# Shaping an antibody Fv against a bacterial VOC family protein

The target was a bacterial VOC family protein, or possibly one domain of it, and the binder was an antibody Fv with a heavy chain (HC) and a light chain (LC).

Target sequence: MHPSIDQQITFFYTQDGPKTWAFYEQVLELPLVLDQGGCRIYRVAGDAYVGFCERAGPRPTEGALFTIVTDEVDAWAENLKTLNVELTQQPQHNAEYKIYHFFAKDPNGYLIEFQKFDDPEWNRHT

Starting design: VH: EVQLVESGAEVKKPGASVKVSCKASGYTFTSHGMHWVRQAPGQRLEWMGWIGPLSGRTKYSQKFQDRVTITRDTSASTAYMELSSLRSEDTAIYYCARLNLFSVTTSDSSSDAVKAYWGQGTLVTVSS VL: QSALTQPASVSGSPGQSITISCTGTSSDIGRYNFVSWFQQHPGKAPKLMLYDVSKRPSGVSSRFSGSKSGNTASLTISGLQAEDEADYYCSSYDSDLKIVFGGGTKLTVL

All structures and binding changes here are computational predictions, not laboratory observations. Numbering is sequential along each chain. Binder residues carry HC or LC, and residues without a chain label belong to the target.

The starting design sat across two helical stretches of the target and their neighbouring loops. HC S31 and HC H32 met N79, T82 and L83, while CDR-H2 gathered around E29, P31 and W76. CDR-H3 reached A22, N84, V85 and P107. The light chain covered the helix from P18 to Q26, with LC R31 forming a salt bridge to E54.

## HC G52R and HC S111N

HC G52, in CDR-H2, only grazed E29, and HC S111, in CDR-H3, only grazed N84. This pair of swaps appeared to compromise predicted binding severely.

The mutant had no reliable pose, so the starting design was kept. Arginine might seem a natural partner for E29, but there may have been no room for it where glycine had been.

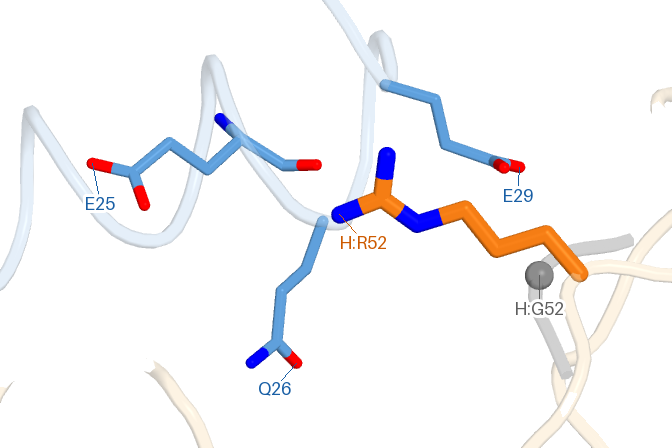
HC G52R overlaid on the earlier pose near E25, Q26 and E29, with the old side chain gray, the new one orange and target residues blue. In every panel, a dashed line is a polar contact in that particular model; the text counts only contacts that most of the models share.

## HC G33L and LC S95E

HC G33, in CDR-H1, had no consistent target contact, and LC S95, in CDR-L3, hydrogen-bonded to R40 through its backbone. The predicted interaction benefited greatly, and this mutant became the best design so far.

HC L33 packed against Q26 and E29, while LC E95 kept the backbone bond. HC P53 and HC L54 lost contacts with E29, and LC K55 and LC D96 came near the like-charged K19 and D35. Leucine plausibly filled an empty space, and glutamate may have suited the positive R40, although no salt bridge appeared. Neither swap was tested alone.

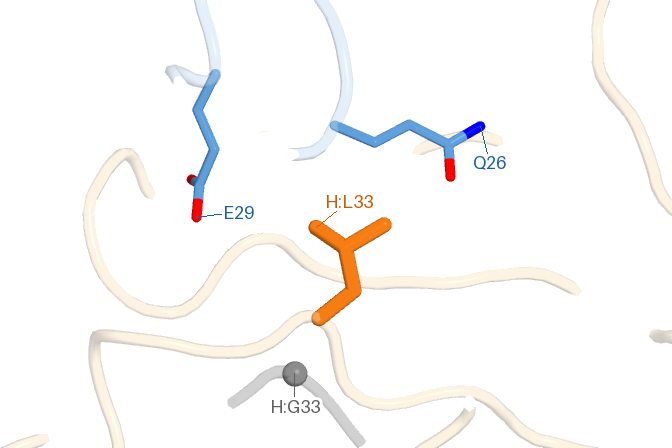
HC G33L beside Q26 and E29.

## HC R57Y and LC Y32H

HC R57, in CDR-H2, rested on P31, and LC Y32, in CDR-L1, rested on P18. Following these swaps, computed binding was enhanced, and both were carried forward.

Each new ring kept its proline partner. LC K55 was no longer close to K19, but HC K59 now approached R40, trading one like-charge pairing for another. Flat rings often pack well on proline, though the contacts did not clearly explain the gain.

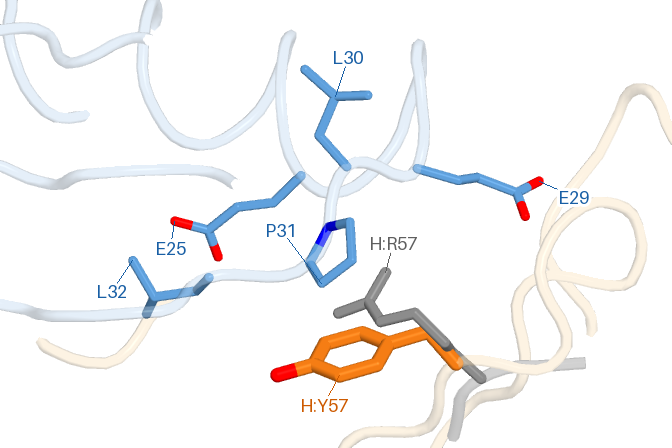
HC R57Y with E29, L30 and P31.

## HC N100S and LC L97F

HC N100, in CDR-H3, brushed L83, while LC L97, in CDR-L3, packed against W21 and A22. The modelled interaction lost strength against the best design so far, and the mutant was set aside.

HC S100 made no lasting contact. LC F97 extended its packing to E25, and HC T30 gained a hydrogen bond to N79, but HC K59 lost a salt bridge with E25, along with its closeness to R40. The larger ring may have displaced that bridge, a reminder that added packing can have a price nearby.

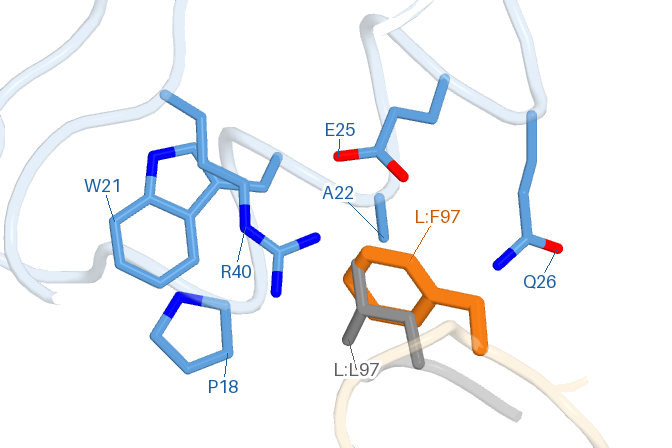
LC L97F with W21, A22, E25 and Q26.

## LC R31V and LC H32E

Both CDR-L1 residues lay against P18, and LC R31 also formed the salt bridge to E54. These swaps appeared to weaken binding sharply in the model and were dropped.

No dependable pose emerged. Valine cannot make a salt bridge, and glutamate put negative charge near the acidic E54 in place of a ring, so either could have contributed.

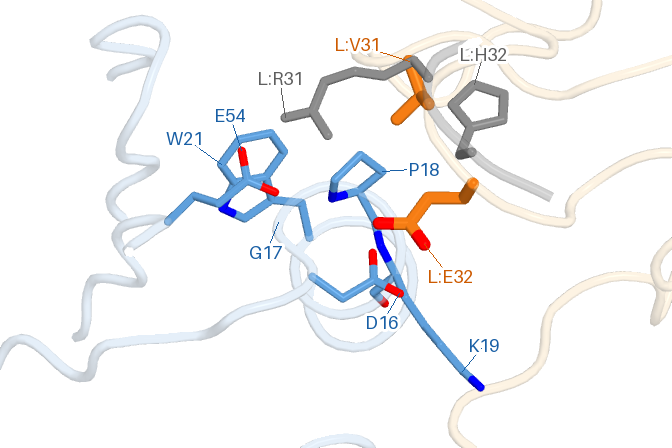
LC R31V and LC H32E overlaid on the earlier pose near P18 and E54.

## HC G52M and HC P53A

These CDR-H2 neighbours each made only glancing contact with E29. The computed interaction suffered, leaving the best design so far unchanged.

HC M52 packed on E29, HC A53 still only skimmed it, and LC L97 gained a backbone hydrogen bond to Q26. However, HC S55 lost its hydrogen bonds to E29 and HC L54 left W76. Replacing glycine and proline, which both shape backbones, probably disturbed the loop.

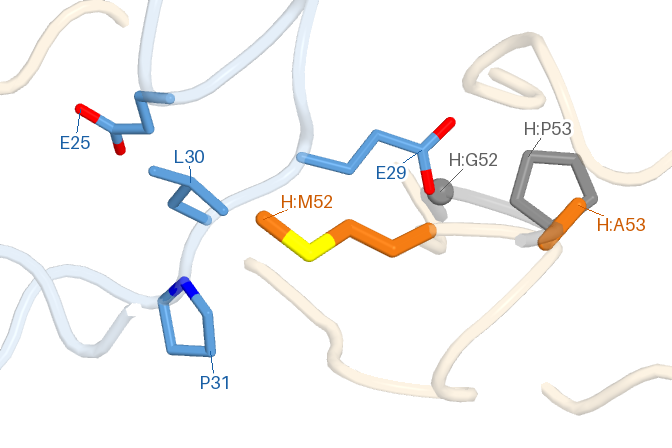
HC G52M and HC P53A with E25, E29 and P31.

## HC S31L and HC V104Y

HC S31 lay against N79, and HC V104, in CDR-H3, sat among F23, N84 and V85. Following the swaps, predicted binding was essentially unaltered, and neither was adopted.

HC L31 touched N79 and T82. HC Y104 kept F23 and V85, exchanged N84 for V27, and hydrogen-bonded to the L83 backbone. Larger side chains fitted here without a net gain, though one swap could have offset the other.

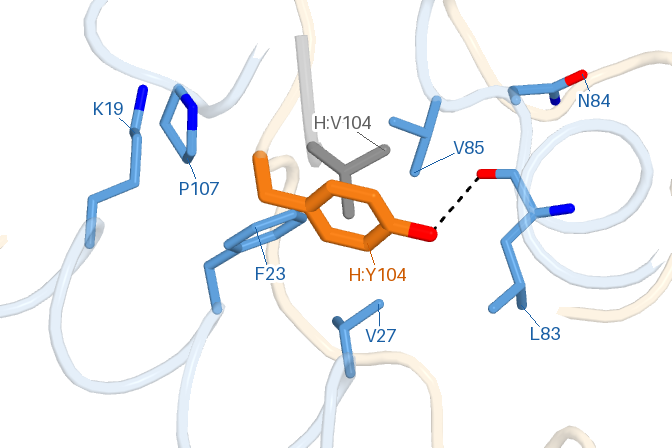
HC V104Y with F23, V27, L83 and V85.

## HC L54H and HC T105L

HC L54 packed against W76, and the backbone of HC T105, in CDR-H3, hydrogen-bonded to K19. The modelled interaction fell far below that of the best design so far, which was retained.

The mutant could not be placed with confidence. Polar histidine may have suited W76 less well than leucine, or losing threonine's branched shape may have shifted the backbone facing K19.

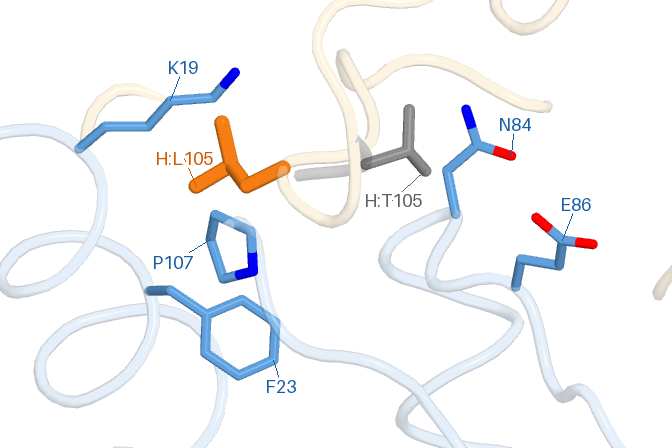
HC T105L near K19, F23 and P107.

## HC G52K and LC D96N

HC G52 lay at the edge of E29, and LC D96, in CDR-L3, sat near the similarly negative D35. This pair appeared to damage predicted binding badly and was discarded.

There was no trustworthy pose. Removing a repulsion would ordinarily help, so suspicion fell on lysine, another long side chain in place of HC G52.

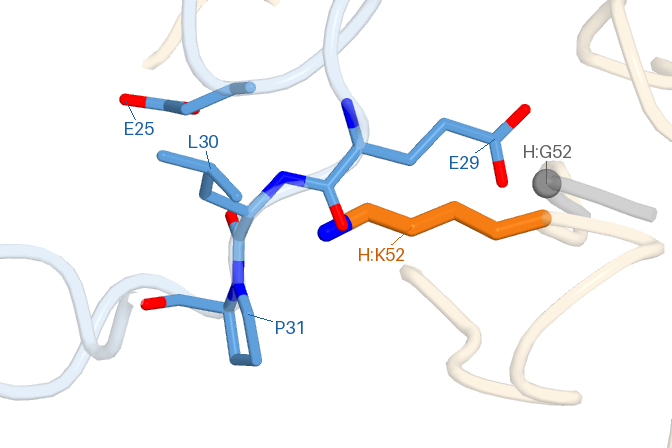
HC G52K overlaid on the earlier pose near E25 and E29.

## HC L54F and HC F102G

HC L54 rested on W76, while HC F102, in CDR-H3, spanned A22, Q26 and V27. The predicted interaction suffered heavily, and the swaps were not kept.

The binder took a different pose, with HC F54 on Q90 and P91 and HC G102 hardly reaching N84. Removing the ring from the helix face probably cost an anchor, so this mutant said little about phenylalanine beside W76.

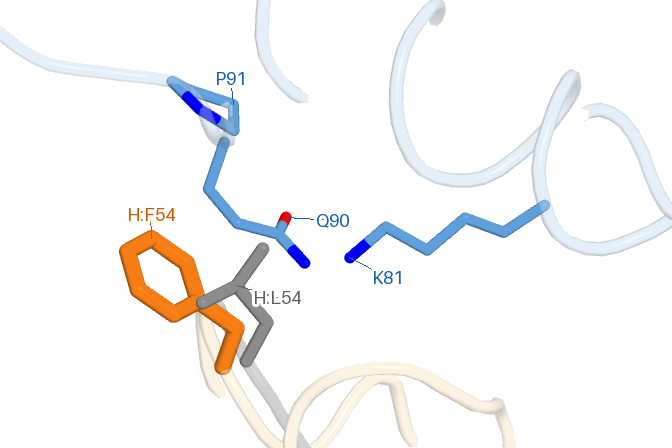
HC L54F near K81, Q90 and P91, with the old binder overlaid on the mutant's pose.

## HC L33Y and LC F34W

HC L33 packed on Q26 and E29, and LC F34, in CDR-L1, covered P18, K19 and A22. Following these swaps, computed binding was greatly reduced, so the best design so far stood.

No convincing pose was found. Both swaps enlarged side chains already in contact with the target, making crowding a reasonable guess.

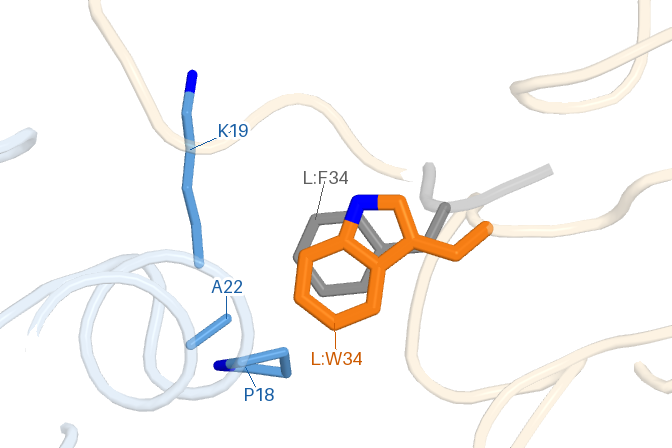
LC F34W with P18, K19 and A22.

## HC G52Y and HC S55N

HC G52 scarcely met E29, whereas HC S55 hydrogen-bonded to it through both backbone and side chain. The modelled interaction lost much of its strength, and the mutant was rejected.

Its pose was uncertain. Tyrosine may have crowded the loop, and asparagine may not have reproduced serine's short reach to E29.

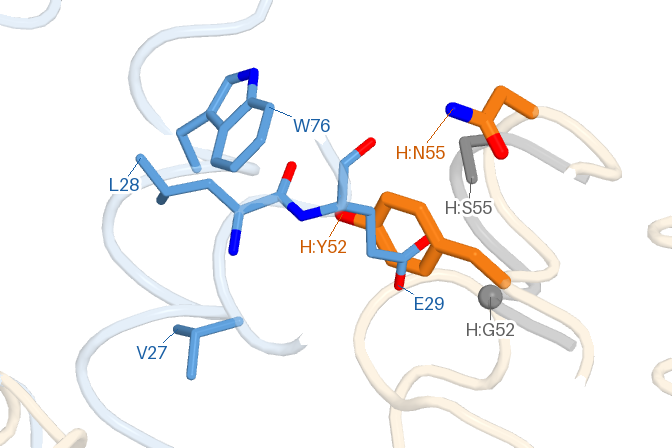
HC G52Y and HC S55N overlaid on the earlier pose near E29 and W76.

## HC L54F, HC Y57L, HC V114G and HC A116G

HC L54 packed on W76 and HC Y57 on P31, while HC V114 and HC A116, in CDR-H3, had no regular target contacts. Together the swaps appeared to boost predicted binding, giving a new best design so far.

HC F54 stayed on W76, and HC L57 touched E29 as well as P31. Aromatic packing against tryptophan and a closer-fitting leucine were plausible contributors, and the glycines could have acted through loop shape. The credit could not be divided. Still, this implicated HC F102G in the earlier change of pose.

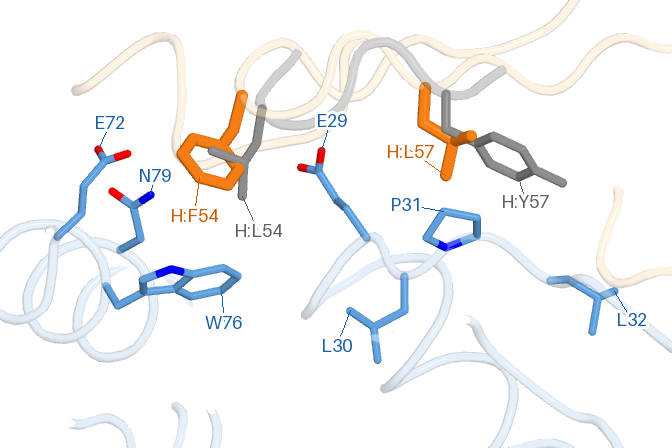
HC L54F and HC Y57L with E29, P31 and W76.

## HC F54Y and LC Y93H

HC F54 lay on W76, and LC Y93, in CDR-L3, hydrogen-bonded to Q26. The computed interaction suffered greatly, and neither swap was retained.

The mutant lacked a credible pose. The added hydroxyl may have fitted poorly near W76, or the shorter histidine may have failed to reach Q26.

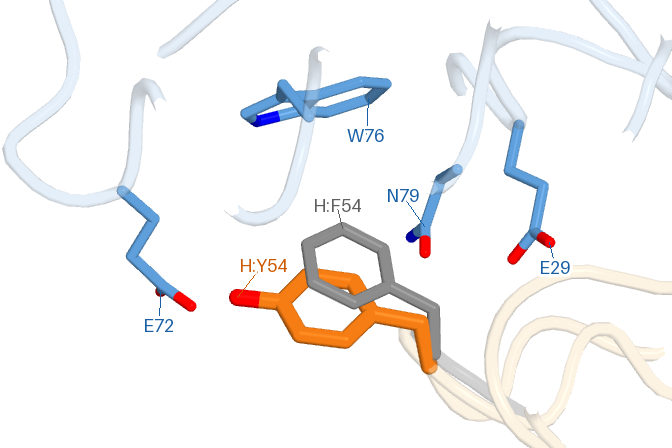
HC F54Y overlaid on the earlier pose near E29, W76 and N79.

## HC F54L and LC R31N

HC F54 contacted W76, while LC R31 packed on P18 and paired with E54. Following these swaps, predicted binding dropped steeply, and the best design so far was kept.

No pose was well supported. Leucine had served beside W76 in earlier designs, so losing the arginine's salt bridge was the likelier cause, consistent with the mutant containing LC R31V.

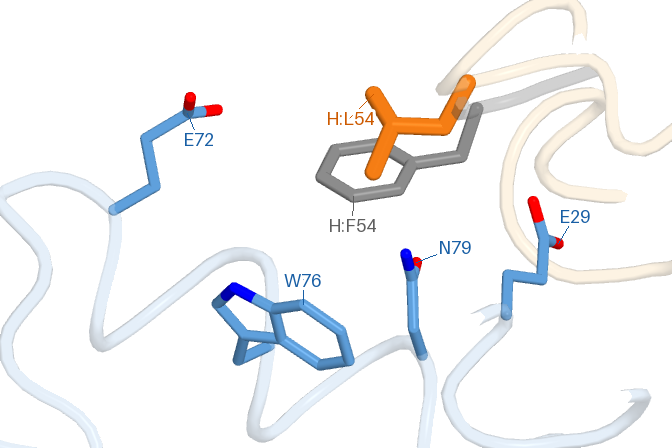
HC F54L overlaid on the earlier pose near E29 and W76.

## HC S103M and HC V104Y

In CDR-H3, HC S103 made a backbone hydrogen bond to K19, and HC V104 packed among F23, N84 and V85. The modelled interaction was far weaker than that of the best design so far, and the swaps were dropped.

The pose could not be settled. HC V104Y had been tolerated in an earlier background, which pointed toward the methionine, or toward two bulky neighbours straining one loop.

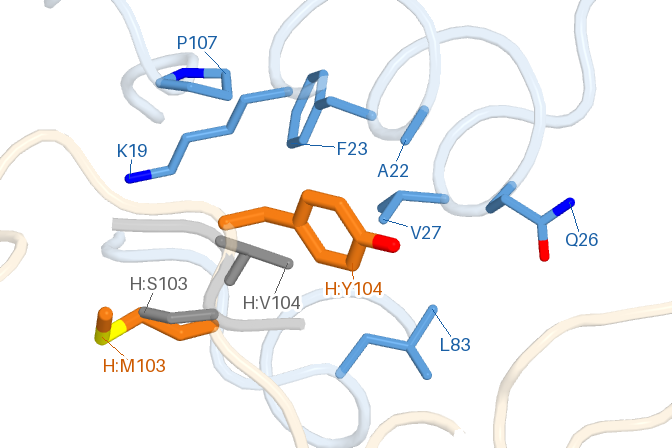
HC S103M and HC V104Y with K19, F23, V27 and L83.

## What this target wants from a binder

The best design overall carried HC G33L, HC L54F, HC R57L (by way of tyrosine), HC V114G, HC A116G, LC Y32H and LC S95E. It had a confidently modelled interface and was predicted to bind far better than the start.

Final design: VH: EVQLVESGAEVKKPGASVKVSCKASGYTFTSHLMHWVRQAPGQRLEWMGWIGPFSGLTKYSQKFQDRVTITRDTSASTAYMELSSLRSEDTAIYYCARLNLFSVTTSDSSSDAGKGYWGQGTLVTVSS VL: QSALTQPASVSGSPGQSITISCTGTSSDIGRHNFVSWFQQHPGKAPKLMLYDVSKRPSGVSSRFSGSKSGNTASLTISGLQAEDEADYYCSSYDEDLKIVFGGGTKLTVL

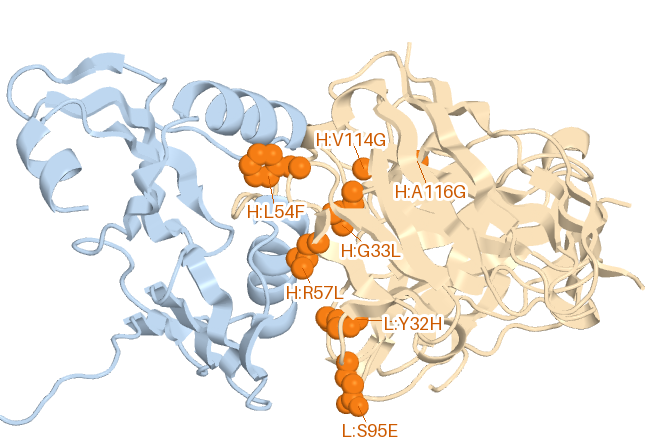
The whole final complex, with the target pale blue, the binder pale orange and side chains that differ from the start as orange spheres.

The predictions favored nonpolar packing across the site: HC L33 on Q26 and E29, HC F54 on W76, HC L57 on P31, and HC V104 among F23, N84 and V85. On the helix face they favored phenylalanine at HC 102 and LC 34, leucine at LC 97, and a ring at LC 32 against P18.

They also favored keeping specific polar partners: LC R31 for E54, HC K59 for E25, HC S55 for E29 and LC Y93 for Q26. HC S103 and LC E95 supplied backbone bonds to K19 and R40.

They argued against replacing HC G52, stripping the ring from HC 102, removing the charge at LC 31, putting histidine or tyrosine at HC 54, or adding bulk at HC 33, HC 103, LC 34 and LC 97 beyond that in the best design. Because every mutant combined swaps, each of these preferences remains an inference.